# Tuning a nanobody against a lipoyl-binding domain

The target, from an alphaproteobacterial lipoyl-binding domain-containing protein: MPIEIIMPKVDMDMDSGKLIAWHVGEGGKVEKGAPLFDIETDKAAMEIEAEADGHVHHRVAEGTVVPIGQPVAWLYAEGEAVGPPPTAAPAGSAGRGPV

The starting nanobody: QVQLVESGGGPVEAGGSLRLSCAASGRTFDLRAMAWFRQAPGKEREFLSVLFLRSGRASIADSVKGRFTMSRDPAKITVYLQMNGLKPEDTAVYYCAATSTKLFNKRNYDDDGLDWGQGTQVTVSS

The site centres on the target's strands and connecting turn from Asp38 to Glu49. It is acidic, with Asp38, Glu40, Glu47 and Glu49 flanking a nonpolar stretch of Ala44, Ala45 and Met46. The nanobody's CDR3 loop pairs with this stretch backbone to backbone, while CDR1 and CDR2 contribute arginines and a phenylalanine.

Residues are numbered sequentially along each chain, not by an antibody scheme. All structures and outcomes here are computed predictions, and none comes from an experiment.

## Round 1: K106T

What happens when threonine replaces Lys106 in CDR3? The design ranks far lower than the start.

The lysine forms a salt bridge with the target's Glu40, hydrogen-bonds to the backbone at Thr41 and Lys43, and rests against Lys43 and Ala44. The variant has no reliable pose, but a short, neutral threonine probably cannot span this turn.

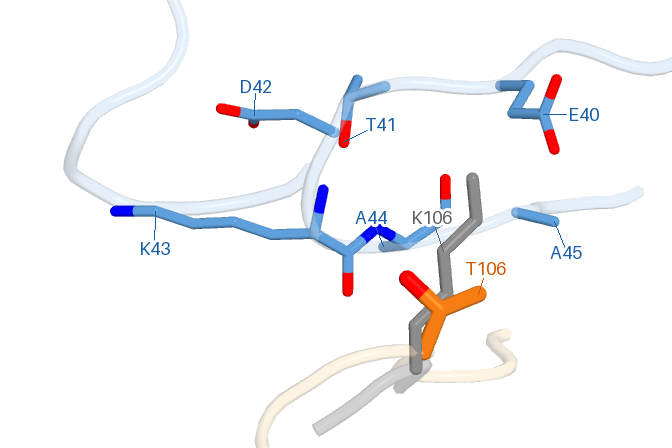
K106T, with the old side chain in gray, the new one in orange and target residues Glu40 to Ala45 in blue. Only one of the repeated predictions is pictured each time, with dashes for its possible hydrogen bonds; the description keeps to bonds found in a majority of the models.

## Round 2: A58T, K102F, K106W and D112P

How does K106W fare alongside A58T, K102F and D112P? This set ranks far lower.

In the start, the binder's Lys102 lies against the target's Met46 and pairs with the backbone of Glu47. The binder's Ala58 only grazes the target, and Asp112 has no lasting contact. Removing two lysines may weaken attraction to the acidic site, but the new pose is uncertain and no swap can be singled out.

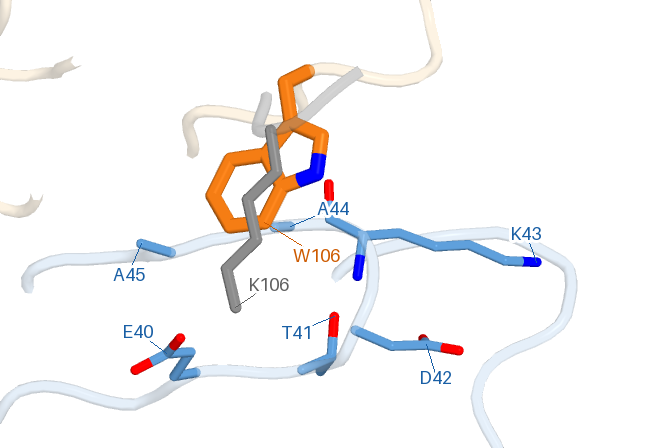
K106W beside target residues Glu40 to Ala45.

## Round 3: F52R

Does an acidic site welcome arginine in place of CDR2's Phe52? The swap ranks far lower.

The phenylalanine ring covers the target's Asp38, Ala45, Met46 and Glu47. With arginine, the nanobody cannot be placed with confidence. Despite the nearby acids, this spot seems to call for a broad nonpolar face.

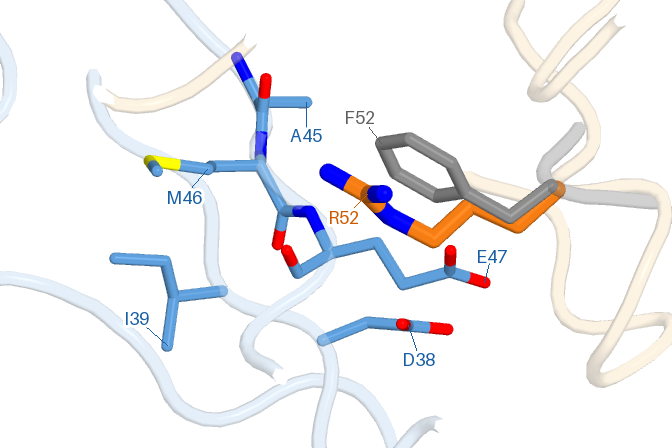
F52R overlaid on the earlier design's pose, with the target's Asp38, Ile39 and Ala45 to Glu47.

## Round 4: F52A, R54Y, L103Q and F104Y

What comes of F52A and R54Y in CDR2 with L103Q and F104Y in CDR3? Together they rank far lower.

The binder gives up the ring at 52, Arg54's salt bridges to the target's Glu47 and Glu49, and the leucine that touches the target's Met46. Any of these could matter, and no dependable pose emerges to tell them apart.

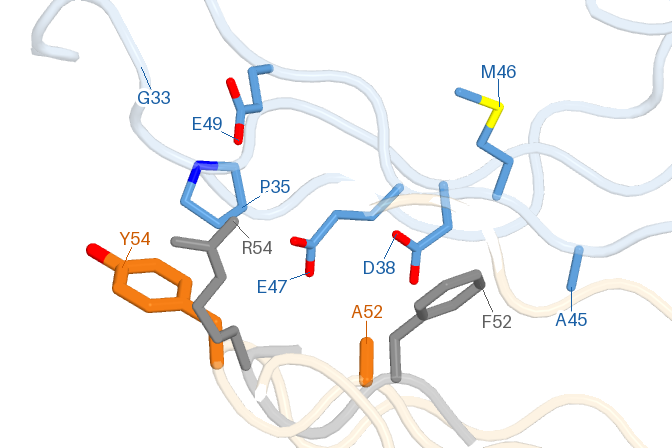
R54Y and F52A near the target's Pro35, Asp38, Met46, Glu47 and Glu49.

## Round 5: R32K, V50I, L103G and K106S

Where do R32K, V50I, L103G and K106S leave the design? Far lower in the ranking.

Before the swaps, CDR1's Arg32 bridges to the target's Glu47 and Glu49, while CDR2's Val50 just brushes the target's Ala45. The new contacts are uncertain. Glycine and serine strip much of the side-chain surface from two CDR3 contact positions, which is a plausible cost.

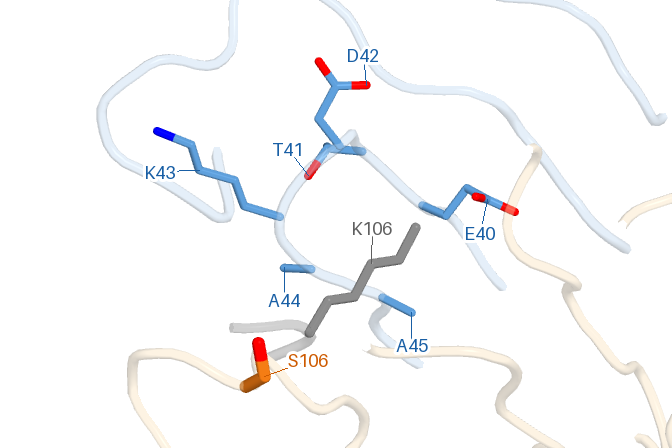
K106S overlaid on the earlier design's pose, with target residues Glu40 to Ala45.

## Round 6: R32K, K102T, L103T and K106W

And if R32K and K106W come with K102T and L103T? The ranking is about level, and the start remains the running best.

The binder's Lys32 lacks the arginine's salt bridges, but Thr102 keeps the backbone bond to the target's Glu47, and Thr103 still touches its Met46. Trp106 trades a salt bridge for packing along the target's turn and a hydrogen bond to the backbone of Asp42.

That wider coverage may offset the losses. Since the same tryptophan appears in round 2, the accompanying swaps evidently matter.

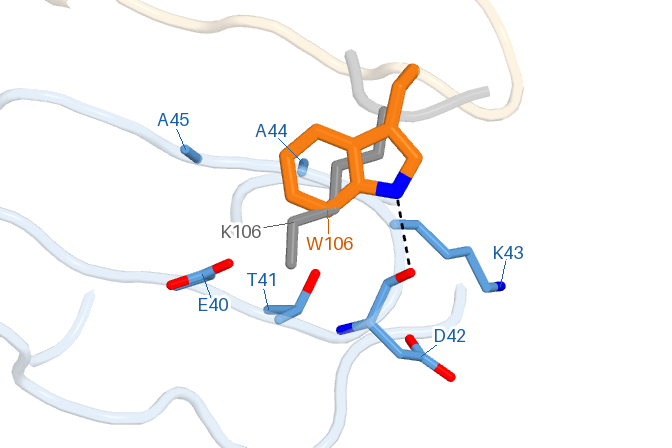
K106W with the target's stretch from Glu40 to Ala45.

## Round 7: F52H, R54L, R57M and K102R

What do F52H, R54L, R57M and K102R do as a group? They send the design far lower.

Arg102 preserves a positive charge in CDR3, but CDR2 loses the arginines that reach the target's Glu47, Glu49 and Glu62, and its ring becomes smaller and more polar. Lost charge pairing is a reasonable guess, though there is no trustworthy pose to check.

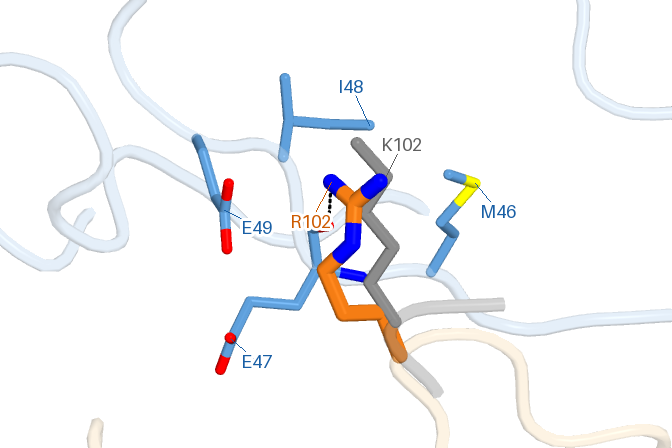
K102R beside target residues Met46 to Glu49.

## Round 8: K106R

Is arginine a match for lysine at binder position 106? It ranks lower.

Arg106 retains the hydrogen bonds to the target's backbone at Thr41 and Lys43 and lies along Asp42 to Ala44, but the salt bridge to Glu40 disappears. The charge is unchanged, so lysine's advantage probably lies in where it places that charge.

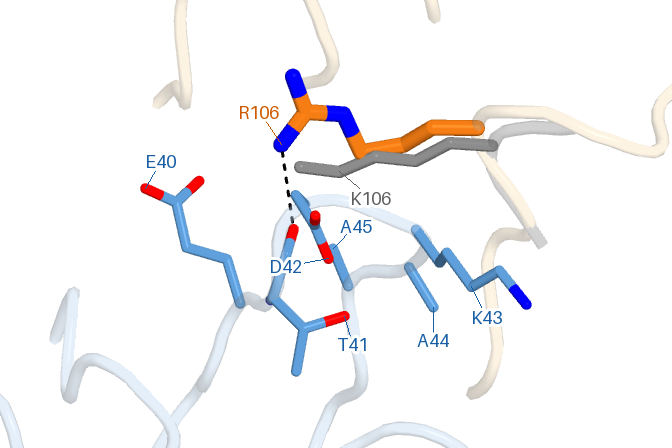
K106R with target residues Glu40 to Ala45.

## Round 9: R54I, S55N, S59K and N105D

How about R54I, S55N and S59K in CDR2, plus N105D in CDR3? The result ranks far lower.

Besides removing Arg54's salt bridges, these swaps replace the binder's Ser55 and Ser59, which hydrogen-bond to the target's Asp38 and Glu40 respectively. Asp105 also adds negative charge to a binder facing an acidic site. The pose is unresolved, and the cost may be shared.

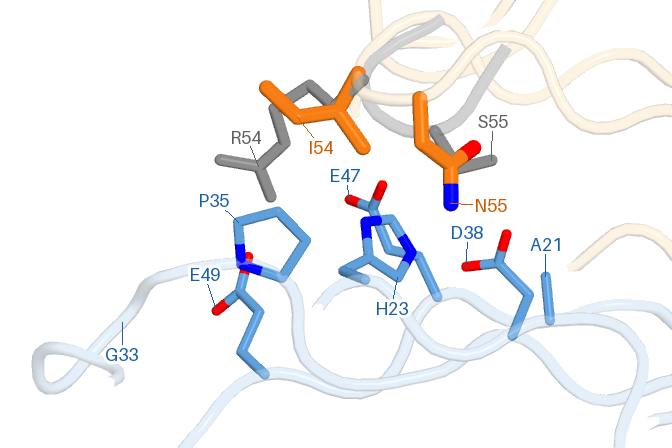
R54I and S55N overlaid on the earlier design's pose, with the target's His23, Pro35, Asp38, Glu47 and Glu49.

## Round 10: F52I

Can isoleucine, another nonpolar residue, take over from the binder's Phe52? This variant ranks far lower.

No convincing pose replaces the one with the ring over the target's Ala45 and Met46. Taken with round 3, this suggests that shape matters along with greasiness, since a branched chain offers no flat face.

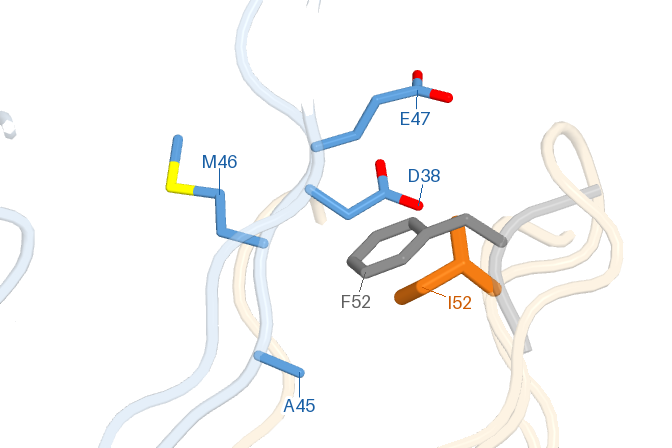
F52I near the target's Asp38 and Ala45 to Glu47.

## Round 11: F104L

Can leucine take over from Phe104 in CDR3? The swap ranks higher and gives a new running best.

Both residues make the same backbone hydrogen bond with the target's Ala45, so that contact does not explain the gain. Elsewhere, the binder's Val50, Phe52 and Lys106 pick up packing on the target's Ala45, Ile20 and Asp42 respectively, while Phe52 leaves Glu47. The smaller side chain may let the loops settle differently.

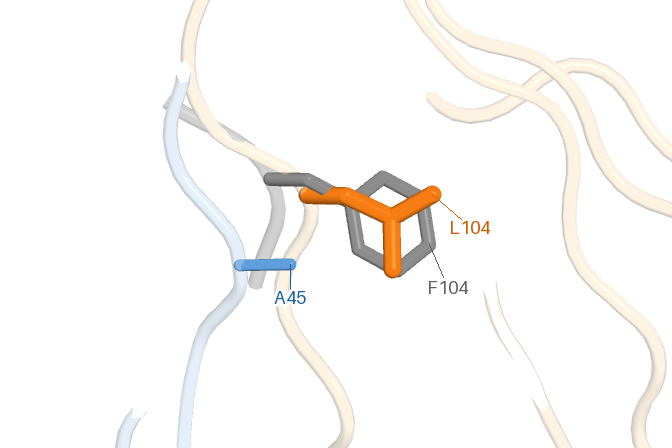
F104L beside the target's Ala45.

## Round 12: V50L, F52Y, R54W and R57Q

With Leu104 carried forward, what do V50L, F52Y, R54W and R57Q bring? A far lower ranking.

As in round 7, two CDR2 arginines go, along with their salt bridges. Larger side chains at binder positions 50 and 52 might also crowd the target's Ala45. The model settles on no clear pose, and tyrosine cannot be judged separately.

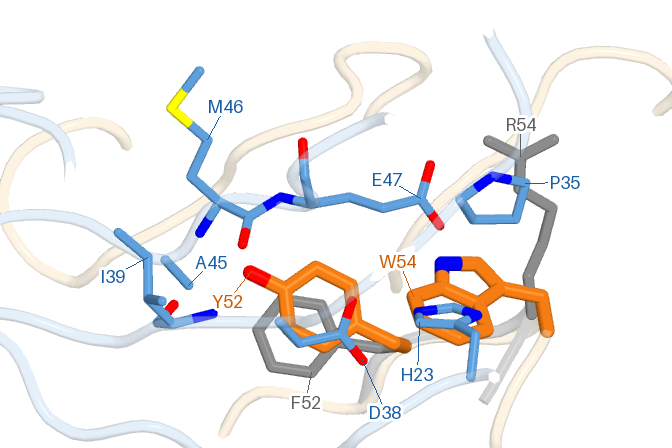
R54W and F52Y overlaid on the earlier design's pose, with the target's His23, Pro35, Asp38 and Ala45 to Glu47.

## Round 13: R57N

What if CDR2's Arg57 alone becomes asparagine? The design ranks lower than the running best.

Asn57 still touches the target's Ala21 but cannot form the salt bridge with Glu62. That loss is the likeliest cause, although the packing gained in round 11 also slips away.

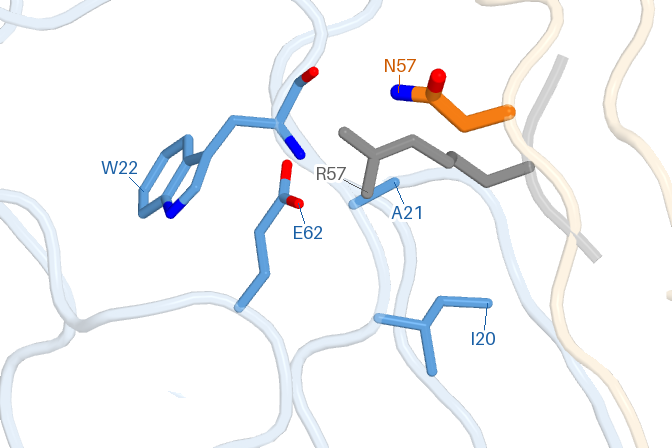
R57N with the target's Ile20, Ala21, Trp22 and Glu62.

## Round 14: G113Y

How does the design respond to tyrosine at CDR3's Gly113? It ranks far lower.

The glycine has no persistent contact with the target and the variant has no reliable pose, so contacts offer no explanation. Perhaps the loop needs glycine's small size or backbone freedom to hold its shape.

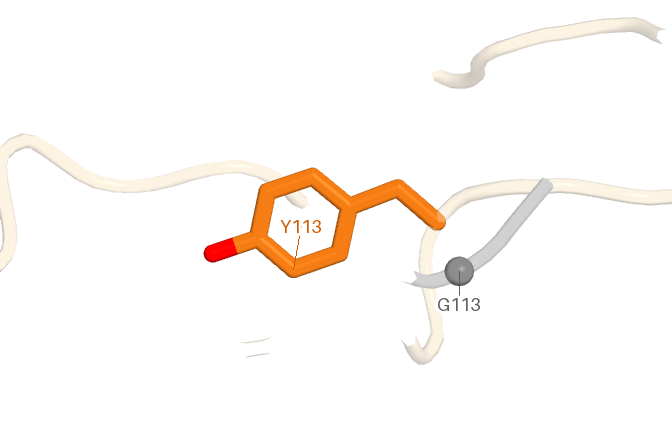
G113Y overlaid on the earlier design's pose, with no target residue near enough to draw.

## Round 15: F52W, K102P, R107T and D112P

What follows from combining F52W, K102P, R107T and D112P? The design ranks higher, and all four swaps join the running best.

The binder's Trp52 lays a larger ring over the target's Asp38, Ala45, Met46 and Glu47. Pro102 keeps the backbone bond to the target's Glu47, which proline can accept through its carbonyl. Thr107 rests against the target's Lys43, where Arg107 had brought a like charge close. Pro112 stays out of steady contact.

Broader packing, less repulsion and a stiffer CDR3 could each help, but none is tested alone. The gain comes despite a few lost contacts, including the hydrogen bond from the binder's Ser55 to the target's Asp38.

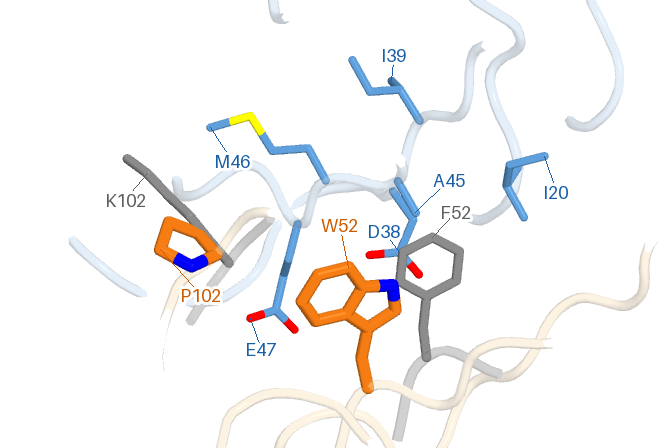
F52W and K102P near the target's Ile20, Asp38 and Ala45 to Glu47.

## Round 16: S55T

Does one extra methyl group matter at CDR2's Ser55? Threonine ranks higher and is carried forward.

The serine touches the target's His23, whereas threonine reaches both His23 and Pro35, so the methyl probably fills a small gap. The binder's framework residue Lys65 also no longer sits close to the like-charged Lys18 of the target.

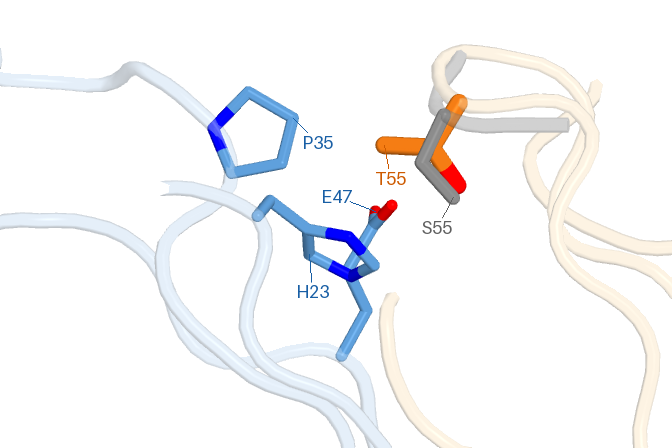
S55T with the target's His23, Pro35 and Glu47.

## Round 17: W52F, T55S, L104F and T107Y

What happens when W52F, T55S and L104F restore three starting residues and T107Y is added? The combination ranks far lower than the running best.

The contacts change only modestly. The binder's Phe52 covers much the same patch, Phe104 keeps the backbone bond, and Tyr107 still meets the target's Lys43. Ser55 regains the target's Asp38 but loses Pro35, and the binder's Leu103 comes off the target's Ala44. The direction agrees with rounds 11 and 16, though these contacts do not account for so large a drop.

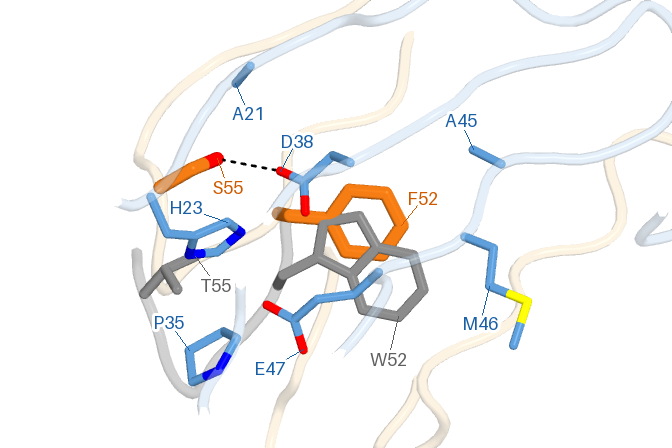
W52F and T55S near the target's His23, Pro35, Asp38 and Ala45 to Glu47.

## The final design and what the target wants

The best design overall is the one from round 16: QVQLVESGGGPVEAGGSLRLSCAASGRTFDLRAMAWFRQAPGKEREFLSVLWLRTGRASIADSVKGRFTMSRDPAKITVYLQMNGLKPEDTAVYYCAATSTPLLNKTNYDDPGLDWGQGTQVTVSS

It carries F52W, S55T, K102P, F104L, R107T and D112P, ranks far higher than the start, and has a confidently predicted interface.

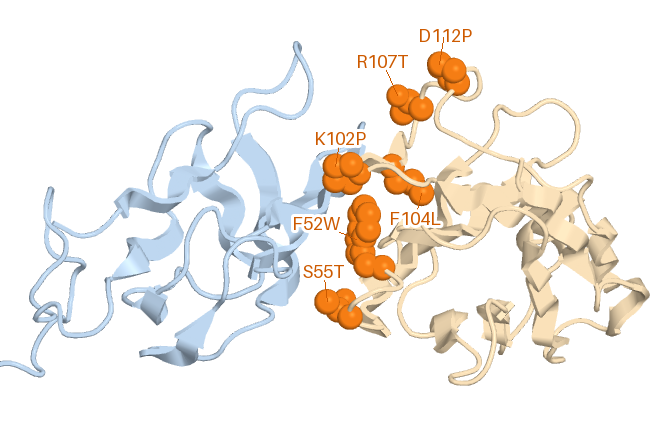
The final complex, with the target in pale blue, the binder in pale orange and the side chains changed from the start as orange spheres.

The predictions favor a CDR3 that pairs with the target's backbone, with binder positions 102, 104 and 106 meeting the target's Glu47, Ala45 and Lys43. Proline is accepted at 102, leucine is preferred to phenylalanine at 104, and a neutral threonine at 107 fits beside the target's Lys43.

They also favor well-placed positive charge: the binder's Arg32 and Arg54 facing the target's Glu47 and Glu49, Arg57 facing Glu62, and Lys106 joining Ser59 at Glu40. Among these charges, the binder does best with a broad, largely nonpolar ring at 52, tryptophan or phenylalanine, and threonine at 55 against the target's His23 and Pro35.

The changes they disfavor are giving up the ring at 52, shortening the side chain at 106, stripping CDR2 of its arginines, and putting a bulky residue at Gly113, even though it lies outside the modelled interface.